Recognition of an immunoglobulin V-set domain by a helical minibinder

The surface covered by this binder is a patch of beta strands and neighbouring loops on an immunoglobulin V-set domain-containing protein from birds (Neognathae). It mixes hydrophobic side chains with polar and charged ones, and the 82-residue minibinder meets it with its first and third helices. Every structure and every effect on binding described here comes from computation rather than experiment.

Target sequence: MRPSNLLQLSQKSQSFLTFLSPGPKASGIVEQAPLYVNPQQGQSVNITCALKTPHEDEGIYLLKTHVQPEQVLYVSSQNASTVSPAFANRLEYSKEGKKIVITLHNLWRNDSDVYVCAGVVKNSSFLSASRSGTMMLIKGILLLVQS

Starting binder sequence: DENEEFLEQMPEMMEEMKEEYIEENPEEKEEAEEFAKEKKEEYDELLKEYKELKKEGASEEEIMEIEHEMRSVGVDFFSKLQ

Computed backbone of the complex, before any changes:
């Protein structure tokens, strides 16, 4: 299977924009928050994603994108979901229509990454990604020389 | 622009996290400082280029690509020093 502008989870060294879209998409149709979070190891974080398109969607992805795009979560518009093995038992979500709140629990240092929400819009069959994602940087618990 | 403000604050965040790492791992101070210097220089070059591209009215695609590169340097930095 060659790399394409469709989802390519096992390939690497692709341009971020090339992976997610056949052309540049200022993804005003995907809003994501927060922009940045710096939890301590063991803590939990919420990521909020919203599709702002009048068109019907087919689903929402959450991706880790630092080294290579990898799926963390997919939730279809019909609420079928797939959670990556790396987050099995550590992920919850609540989806209402085109908005999803994803909670990642028990974070550890390998979870540091840029997490990007991407929507699947029915009429285009392309992924549309949030502009910036959420940069998650996990602090080690041991750093705490409490003063 | 919230995204731009965040990217401009990254060098301070990198410095703060380096200091926290060294406090917890004092025996690695010299290696951490060298690594941090290299990554901060890489980031500062990208930040300069980013500001020039915005000033010149570069395409949205060019802007988004460099923003992603900047975030990737940040993750590399923090992944090493955590």

On the binder's first helix, Phe6, Met10 and Met13 cover the target's Leu35, Tyr36 and Met135. On the third, His68, Arg71, Val75 and Phe78 follow a track from the target's Phe16 and Thr65, past Val114, to Met135 and Leu137. Each candidate is built from and compared with the reference, the best design so far, which at first is the starting binder.

Under the Phe6Trp and Glu24Leu substitutions, both in the first helix, interaction with the target is predicted to be strongly disfavoured. Phe6 touches the target's Leu35, Tyr36 and Met135, whereas tryptophan keeps only Leu35, and the binder shifts. Leu24 retains the contact with target Leu142 and adds Val145. The larger indole may fit poorly where the phenyl ring lies, although the two substitutions are not tested apart.

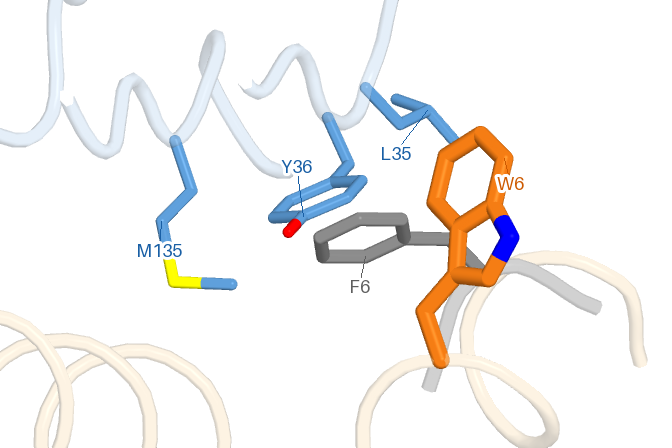
Phe6Trp beside target Leu35, Tyr36 and Met135, with the old side chain in gray, the new one in orange and target residues in blue. These views use one predicted model apiece and draw its polar contacts as dashes; the discussion ignores those that don't recur across predictions.

For Glu60Gln with His68Arg, in the third helix, the takeaway is that predicted binding deteriorates. Position 60 only grazes target Arg131 in either form. His68 rests against the target's Phe16 and Thr65, but arginine finds no lasting partner and the binder moves. A compact ring plausibly suits this spot better than a long, charged chain.

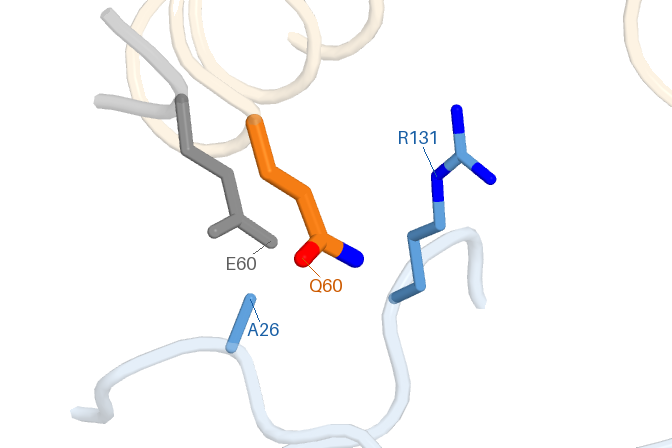
Glu60Gln with target Ala26 and Arg131.

Once Val75Gln and Gln82Asp are introduced, the modelled interaction weakens sharply. In the reference, Val75 sits among the target's His66, Asp113 and Met135, and the terminal Gln82 lies against target Arg109. The candidate cannot be placed reliably on the target, so its contacts are unknown. One possible cost is forcing a longer, polar amide into the space that valine fills.

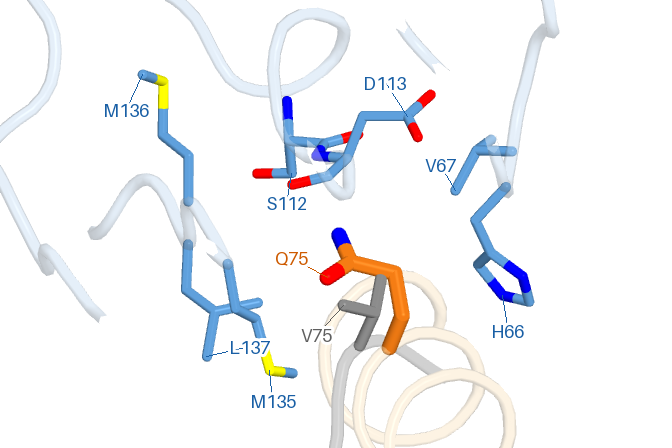
Val75Gln among target residues including His66, Asp113, Met135 and Leu137.

The candidate carrying Glu24Ile and Glu65Met has a predicted affinity similar to that of the reference, and is not kept. Ile24 makes only glancing contact with target Leu142. In the third helix, Met65 gives up the glutamate's hydrogen bond to target Ser15, stays against Leu17 and reaches Leu9. The new nonpolar contact may offset the losses, or neither position may matter much.

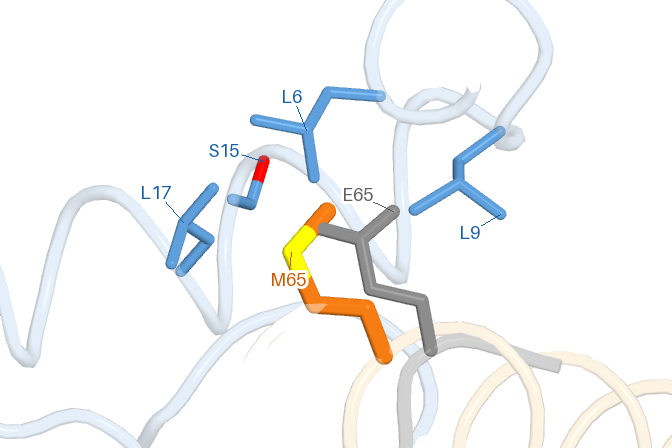
Glu65Met with target Leu6, Leu9, Ser15 and Leu17.

Evaluated together, Glu20Gln, Glu23Leu and Phe78Leu hurt predicted binding. In the first helix, position 20 remains marginal, while Leu23 gains a contact with target Leu144. Phe78 spans the target's Met135 and Leu137, but leucine reaches only Leu137. The binder shifts, and its Asn3 loses a hydrogen bond to target Ser132. Reduced hydrophobic coverage at position 78 is a reasonable, though unisolated, explanation.

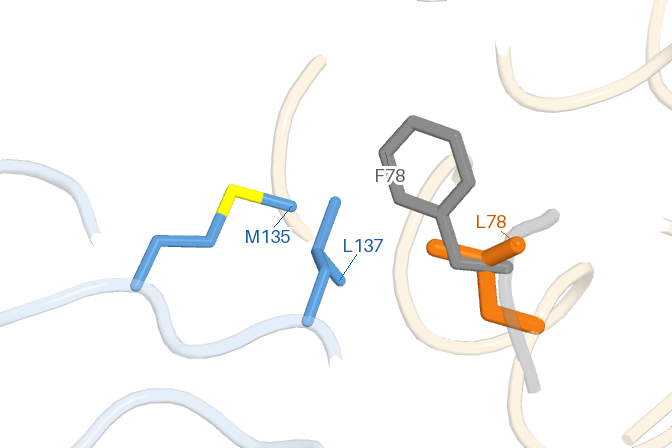
Phe78Leu beside target Met135 and Leu137.

With Val75Ala and Asp76Pro, association is expected to be heavily disfavoured. No dependable bound arrangement emerges. Alanine trims the side chain that lies against the target's His66, Asp113 and Met135, while proline removes the carboxylate that hydrogen-bonds to His66. Proline also lacks the backbone amide hydrogen that a helix relies on, so it may distort this part of the third helix.

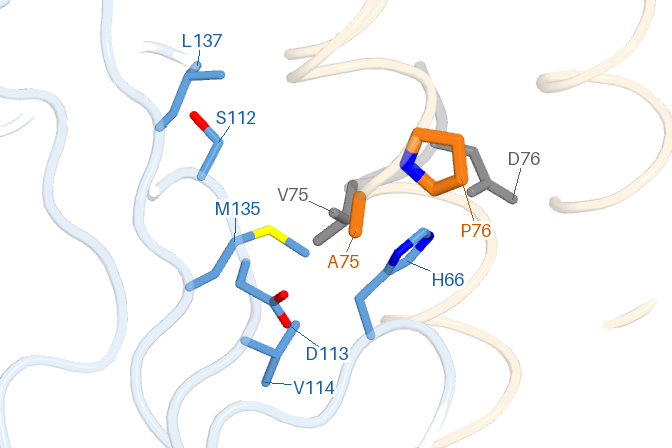
Val75Ala and Asp76Pro with target residues including His66, Asp113 and Met135.

The upshot of Glu20Lys with Glu23Ile is that computed binding holds steady, and the reference stays. Lys20 settles against target Leu143, which the glutamate only brushes, and position 23 has no persistent partner before or after. This stretch of the first helix seems to tolerate a charge reversal without gaining from it.

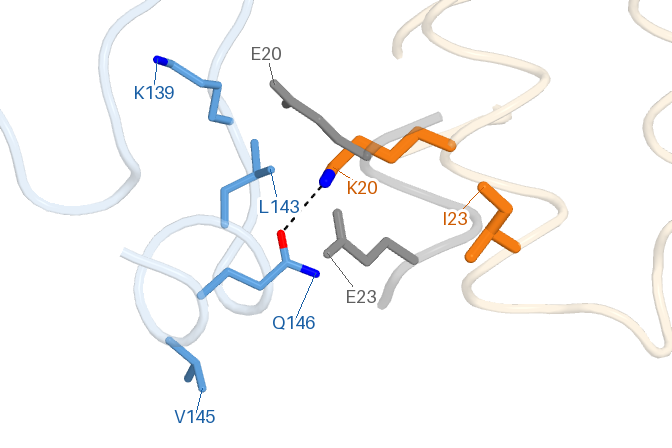
Glu20Lys and Glu23Ile with target Lys139, Leu143, Val145 and Gln146.

When Glu61Lys, Glu65Tyr and His68Tyr enter the third helix, the predicted interaction weakens. Lys61 loses the contact with target Pro24, and Tyr65 trades the hydrogen bond to target Ser15 for packing against Ser13 and Gln14. Tyr68 leaves the target's Phe16 and Thr65 for Val114, Val116, Arg131 and Ser132, and hydrogen-bonds to the backbone of Ser130 and Gly133. These new contacts come with a displaced binder, and apparently do not repay the loss of the original fit.

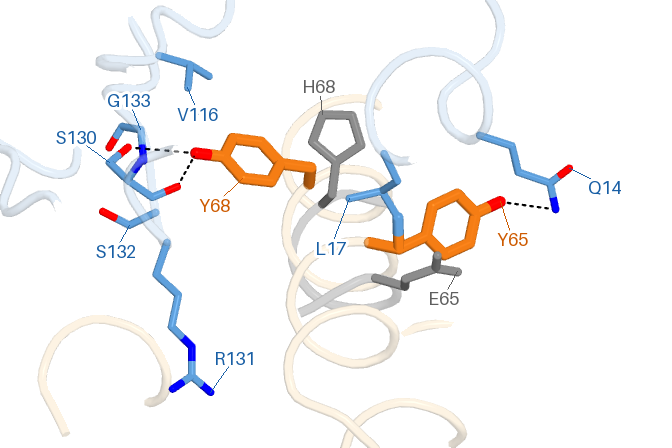
His68Tyr and Glu65Tyr with target residues including Gln14, Leu17, Val116, Ser130 and Gly133.

For Val75Tyr with Asp76Ile, modelled affinity is lower than that of the reference. Tyrosine keeps the target's His66 and Asp113, adds Val67 and Val114, and hydrogen-bonds to the Asp113 backbone, but it no longer touches Met135. Ile76 cannot make the aspartate's hydrogen bond to target His66. The binder again changes position, which suggests that the large ring is accommodated at the expense of contacts elsewhere.

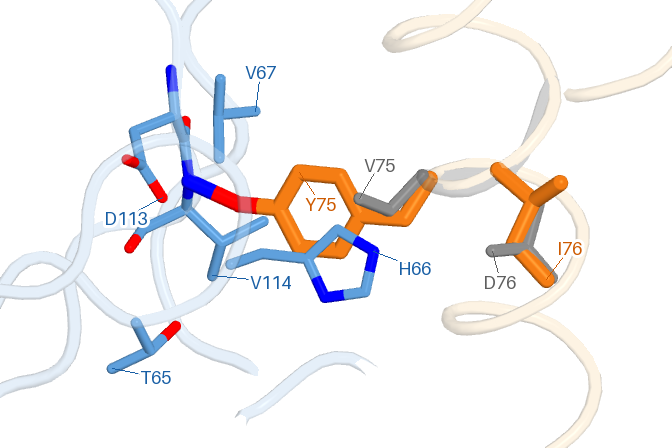
Val75Tyr and Asp76Ile near target Thr65, His66, Val67, Asp113 and Val114, with the old binder laid onto the new pose.

Assessed as a group, Glu2Leu, Met64Lys and Val75Asn severely hurt computed binding. In the reference, Glu2 skims target Leu35, and Met64 lies against target Leu17 and Arg131. The candidate's placement is too uncertain to give new contacts. Lysine would bring positive charge close to Arg131, and asparagine would put a polar group beside target Met135, so either could contribute.

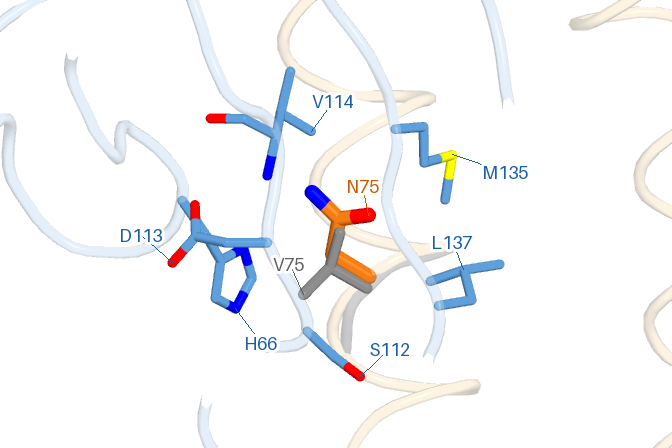
Val75Asn, laid onto the earlier design's pose, among target residues including His66, Asp113 and Met135.

Under Glu24Asn and Glu28Lys, interaction with the target is predicted to be favoured, and this candidate becomes the reference. The contacts do not explain the gain. Asn24 gives up the packing against target Leu142, and position 28, in the loop after the first helix, has no stable contact in either form. The binder becomes less negatively charged, which might act at a distance or within its own fold.

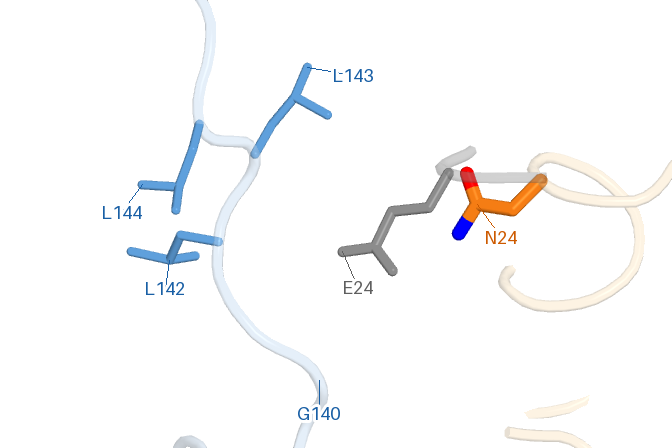
Glu24Asn with target Gly140, Leu142, Leu143 and Leu144.

The result for Glu61Ile with Met64Phe is that predicted binding improves, and both are carried forward. In the current reference, Met64 touches only target Arg131. Phenylalanine keeps that contact and extends to the target's Leu17, Leu20, Pro22 and Ala129. Ile61 leaves target Pro24 and only grazes Pro22. A broad, rigid ring is well suited to covering these nonpolar side chains, so Phe64 is the likelier contributor, although no candidate separates the pair.

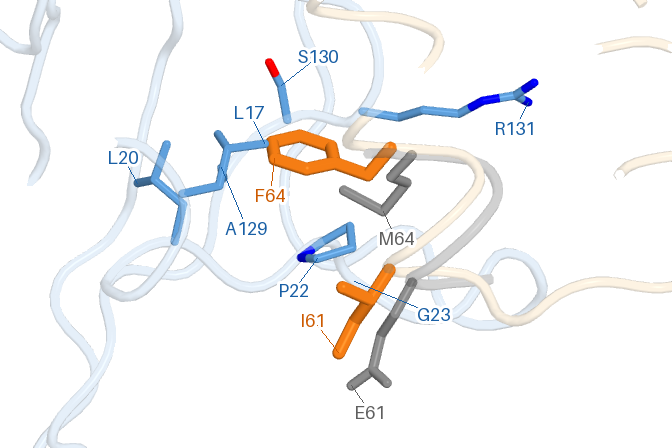
Met64Phe and Glu61Ile with target residues including Leu17, Leu20, Pro22, Ala129 and Arg131.

Once Glu12Asp, Tyr21Ala and Ile63Leu are added, the modelled interaction strengthens, and all three join the reference. Positions 12 and 21, in the first helix, make no sustained contact, and position 63, in the third, stays at the fringe of target Arg131. The differences appear elsewhere. Binder Met17 now meets target Leu137, and binder Glu60 takes over from Asp1 in a salt bridge to target Arg131, while binder Asp76 loses its hydrogen bond to target His66. The benefit is presumably indirect, perhaps through adjusted packing between the helices.

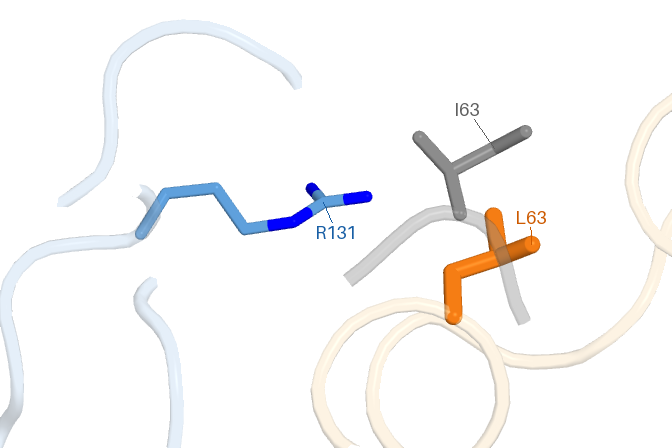
Ile63Leu beside target Arg131.

With Asp76His and Phe78Tyr, expected affinity is about level with the reference, which is retained. Position 76 is scarcely in contact with target His66 either way. Tyr78 preserves the ring's present packing against the target's Leu137, Ile138 and Lys139 and adds a hydrogen bond to Asn38. Such a bond may yield little when its partners must first give up bonds to water.

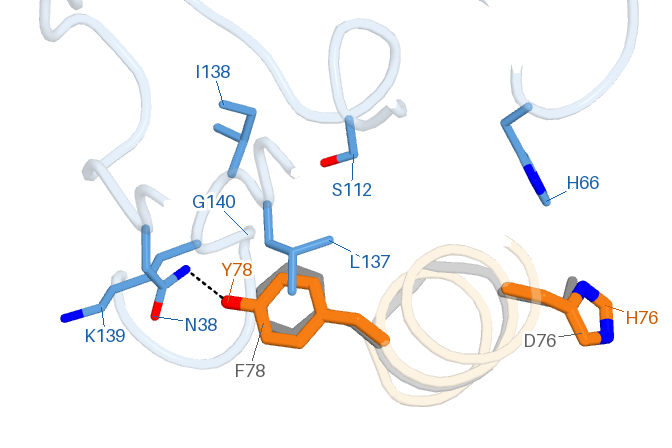
Phe78Tyr and Asp76His with target residues including Asn38, His66, Leu137, Ile138 and Lys139.

On evaluation, Arg71Glu with Asp76Met greatly hurts predicted binding. Arg71 lies along the target's Val114 and Ser132 and donates a hydrogen bond to the Ser132 backbone. Glutamate keeps only the Val114 contact, and its carboxylate cannot serve as a donor. Position 76 remains peripheral, so the loss of arginine is the more probable cause.

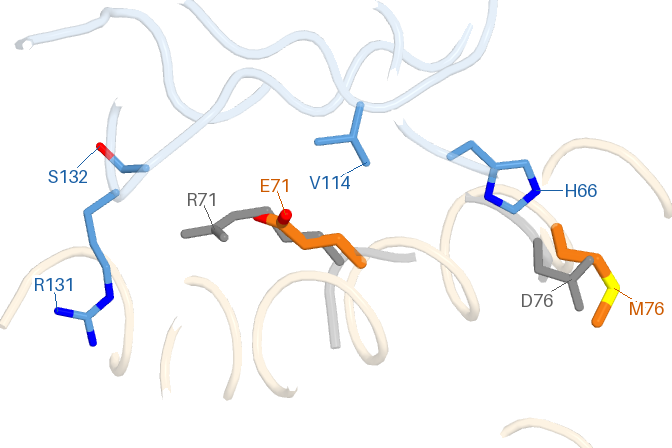
Arg71Glu and Asp76Met with target His66, Val114, Arg131 and Ser132.

Under Glu2Asp and Glu65Gln, the computed interaction is essentially unaffected, and neither is adopted. The shorter Asp2 draws back from target Leu35, against which Glu2 now rests. Gln65 reaches target Leu17, whereas Glu65 has no regular partner in this reference. Both look like minor exchanges at the rim of the interface.

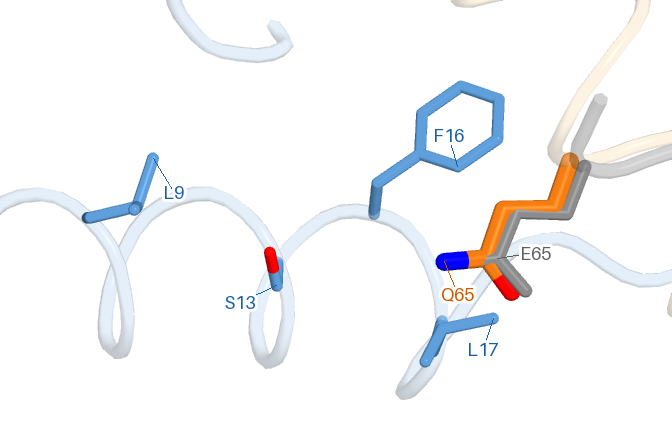
Glu65Gln with target Leu9, Ser13, Phe16 and Leu17.

For Ile61Trp with Arg71Tyr, the takeaway is that predicted binding deteriorates greatly. Trp61 gains packing against the target's Leu17 and Thr18. Tyr71 still covers the target's Val114 and Ser132 and adds Met135, but the hydrogen bond from this position to the Ser132 backbone is gone. Binder Asn3 regains a hydrogen bond to Ser132 without rescuing the candidate. Both replacements of Arg71 lose the backbone bond, which suggests that it matters, though each comes with a second substitution.

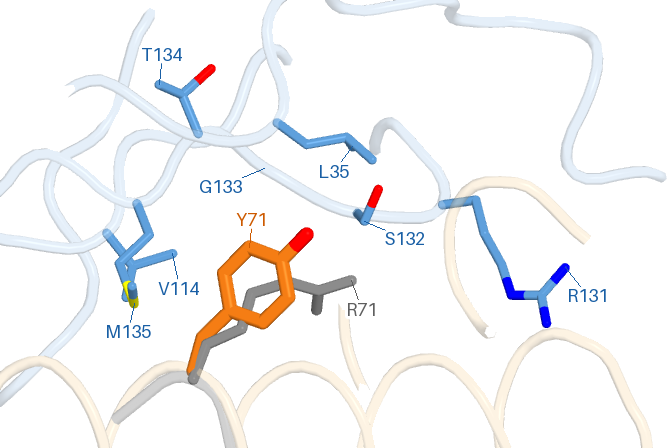
Arg71Tyr among target residues including Val114, Ser132 and Met135.

The best design overall carries Glu12Asp, Tyr21Ala, Glu24Asn, Glu28Lys, Glu61Ile, Ile63Leu and Met64Phe. It is predicted to bind far better than the starting binder, and its interface is modelled with confidence.

Final binder sequence: DENEEFLEQMPDMMEEMKEEAIENNPEKKEEAEEFAKEKKEEYDELLKEYKELKKEGASEIELFEIEHEMRSVGVDFFSKLQ

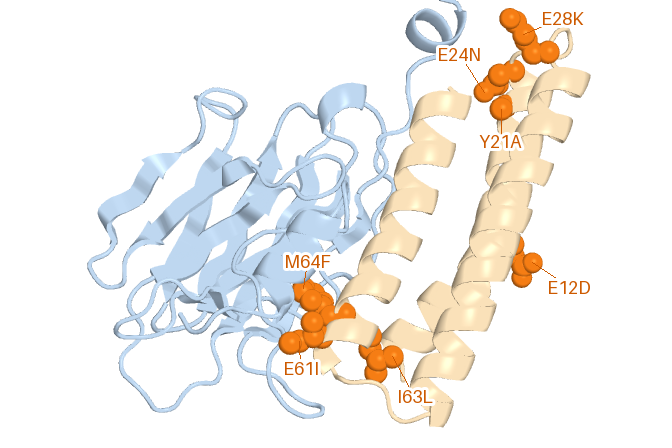
The whole final complex, with the target in pale blue, the binder in pale orange and the side chains that differ from the start as orange spheres.

The predictions favour a binder whose third helix carries most of the interface. They point to an aromatic ring at position 64 against the target's Leu20, Pro22, Ala129 and Arg131, histidine at 68 against Phe16 and Thr65, and arginine at 71 to reach the Ser132 backbone. Position 75 appears to need a compact hydrophobic residue, since every candidate that replaces its valine, whether with a smaller, larger or more polar side chain, fares worse. Position 78 accepts phenylalanine or tyrosine beside target Leu137, and binder Glu60 and Glu67 pair with target Arg131. On the first helix, Phe6 and the methionines at 10, 13 and 17 cover the target's Tyr36, Met135 and Leu137.

Because the substitutions come in groups, these preferences remain inferences. Within that limit, the predictions allow variation at binder positions 20, 23, 24 and 65, and argue against tryptophan at 6, lysine at 64, proline at 76, leucine at 78, and the replacement of His68, Arg71 or Val75. They favour added nonpolar contact that leaves the binder seated as it is over new contacts that come with a shift across the target.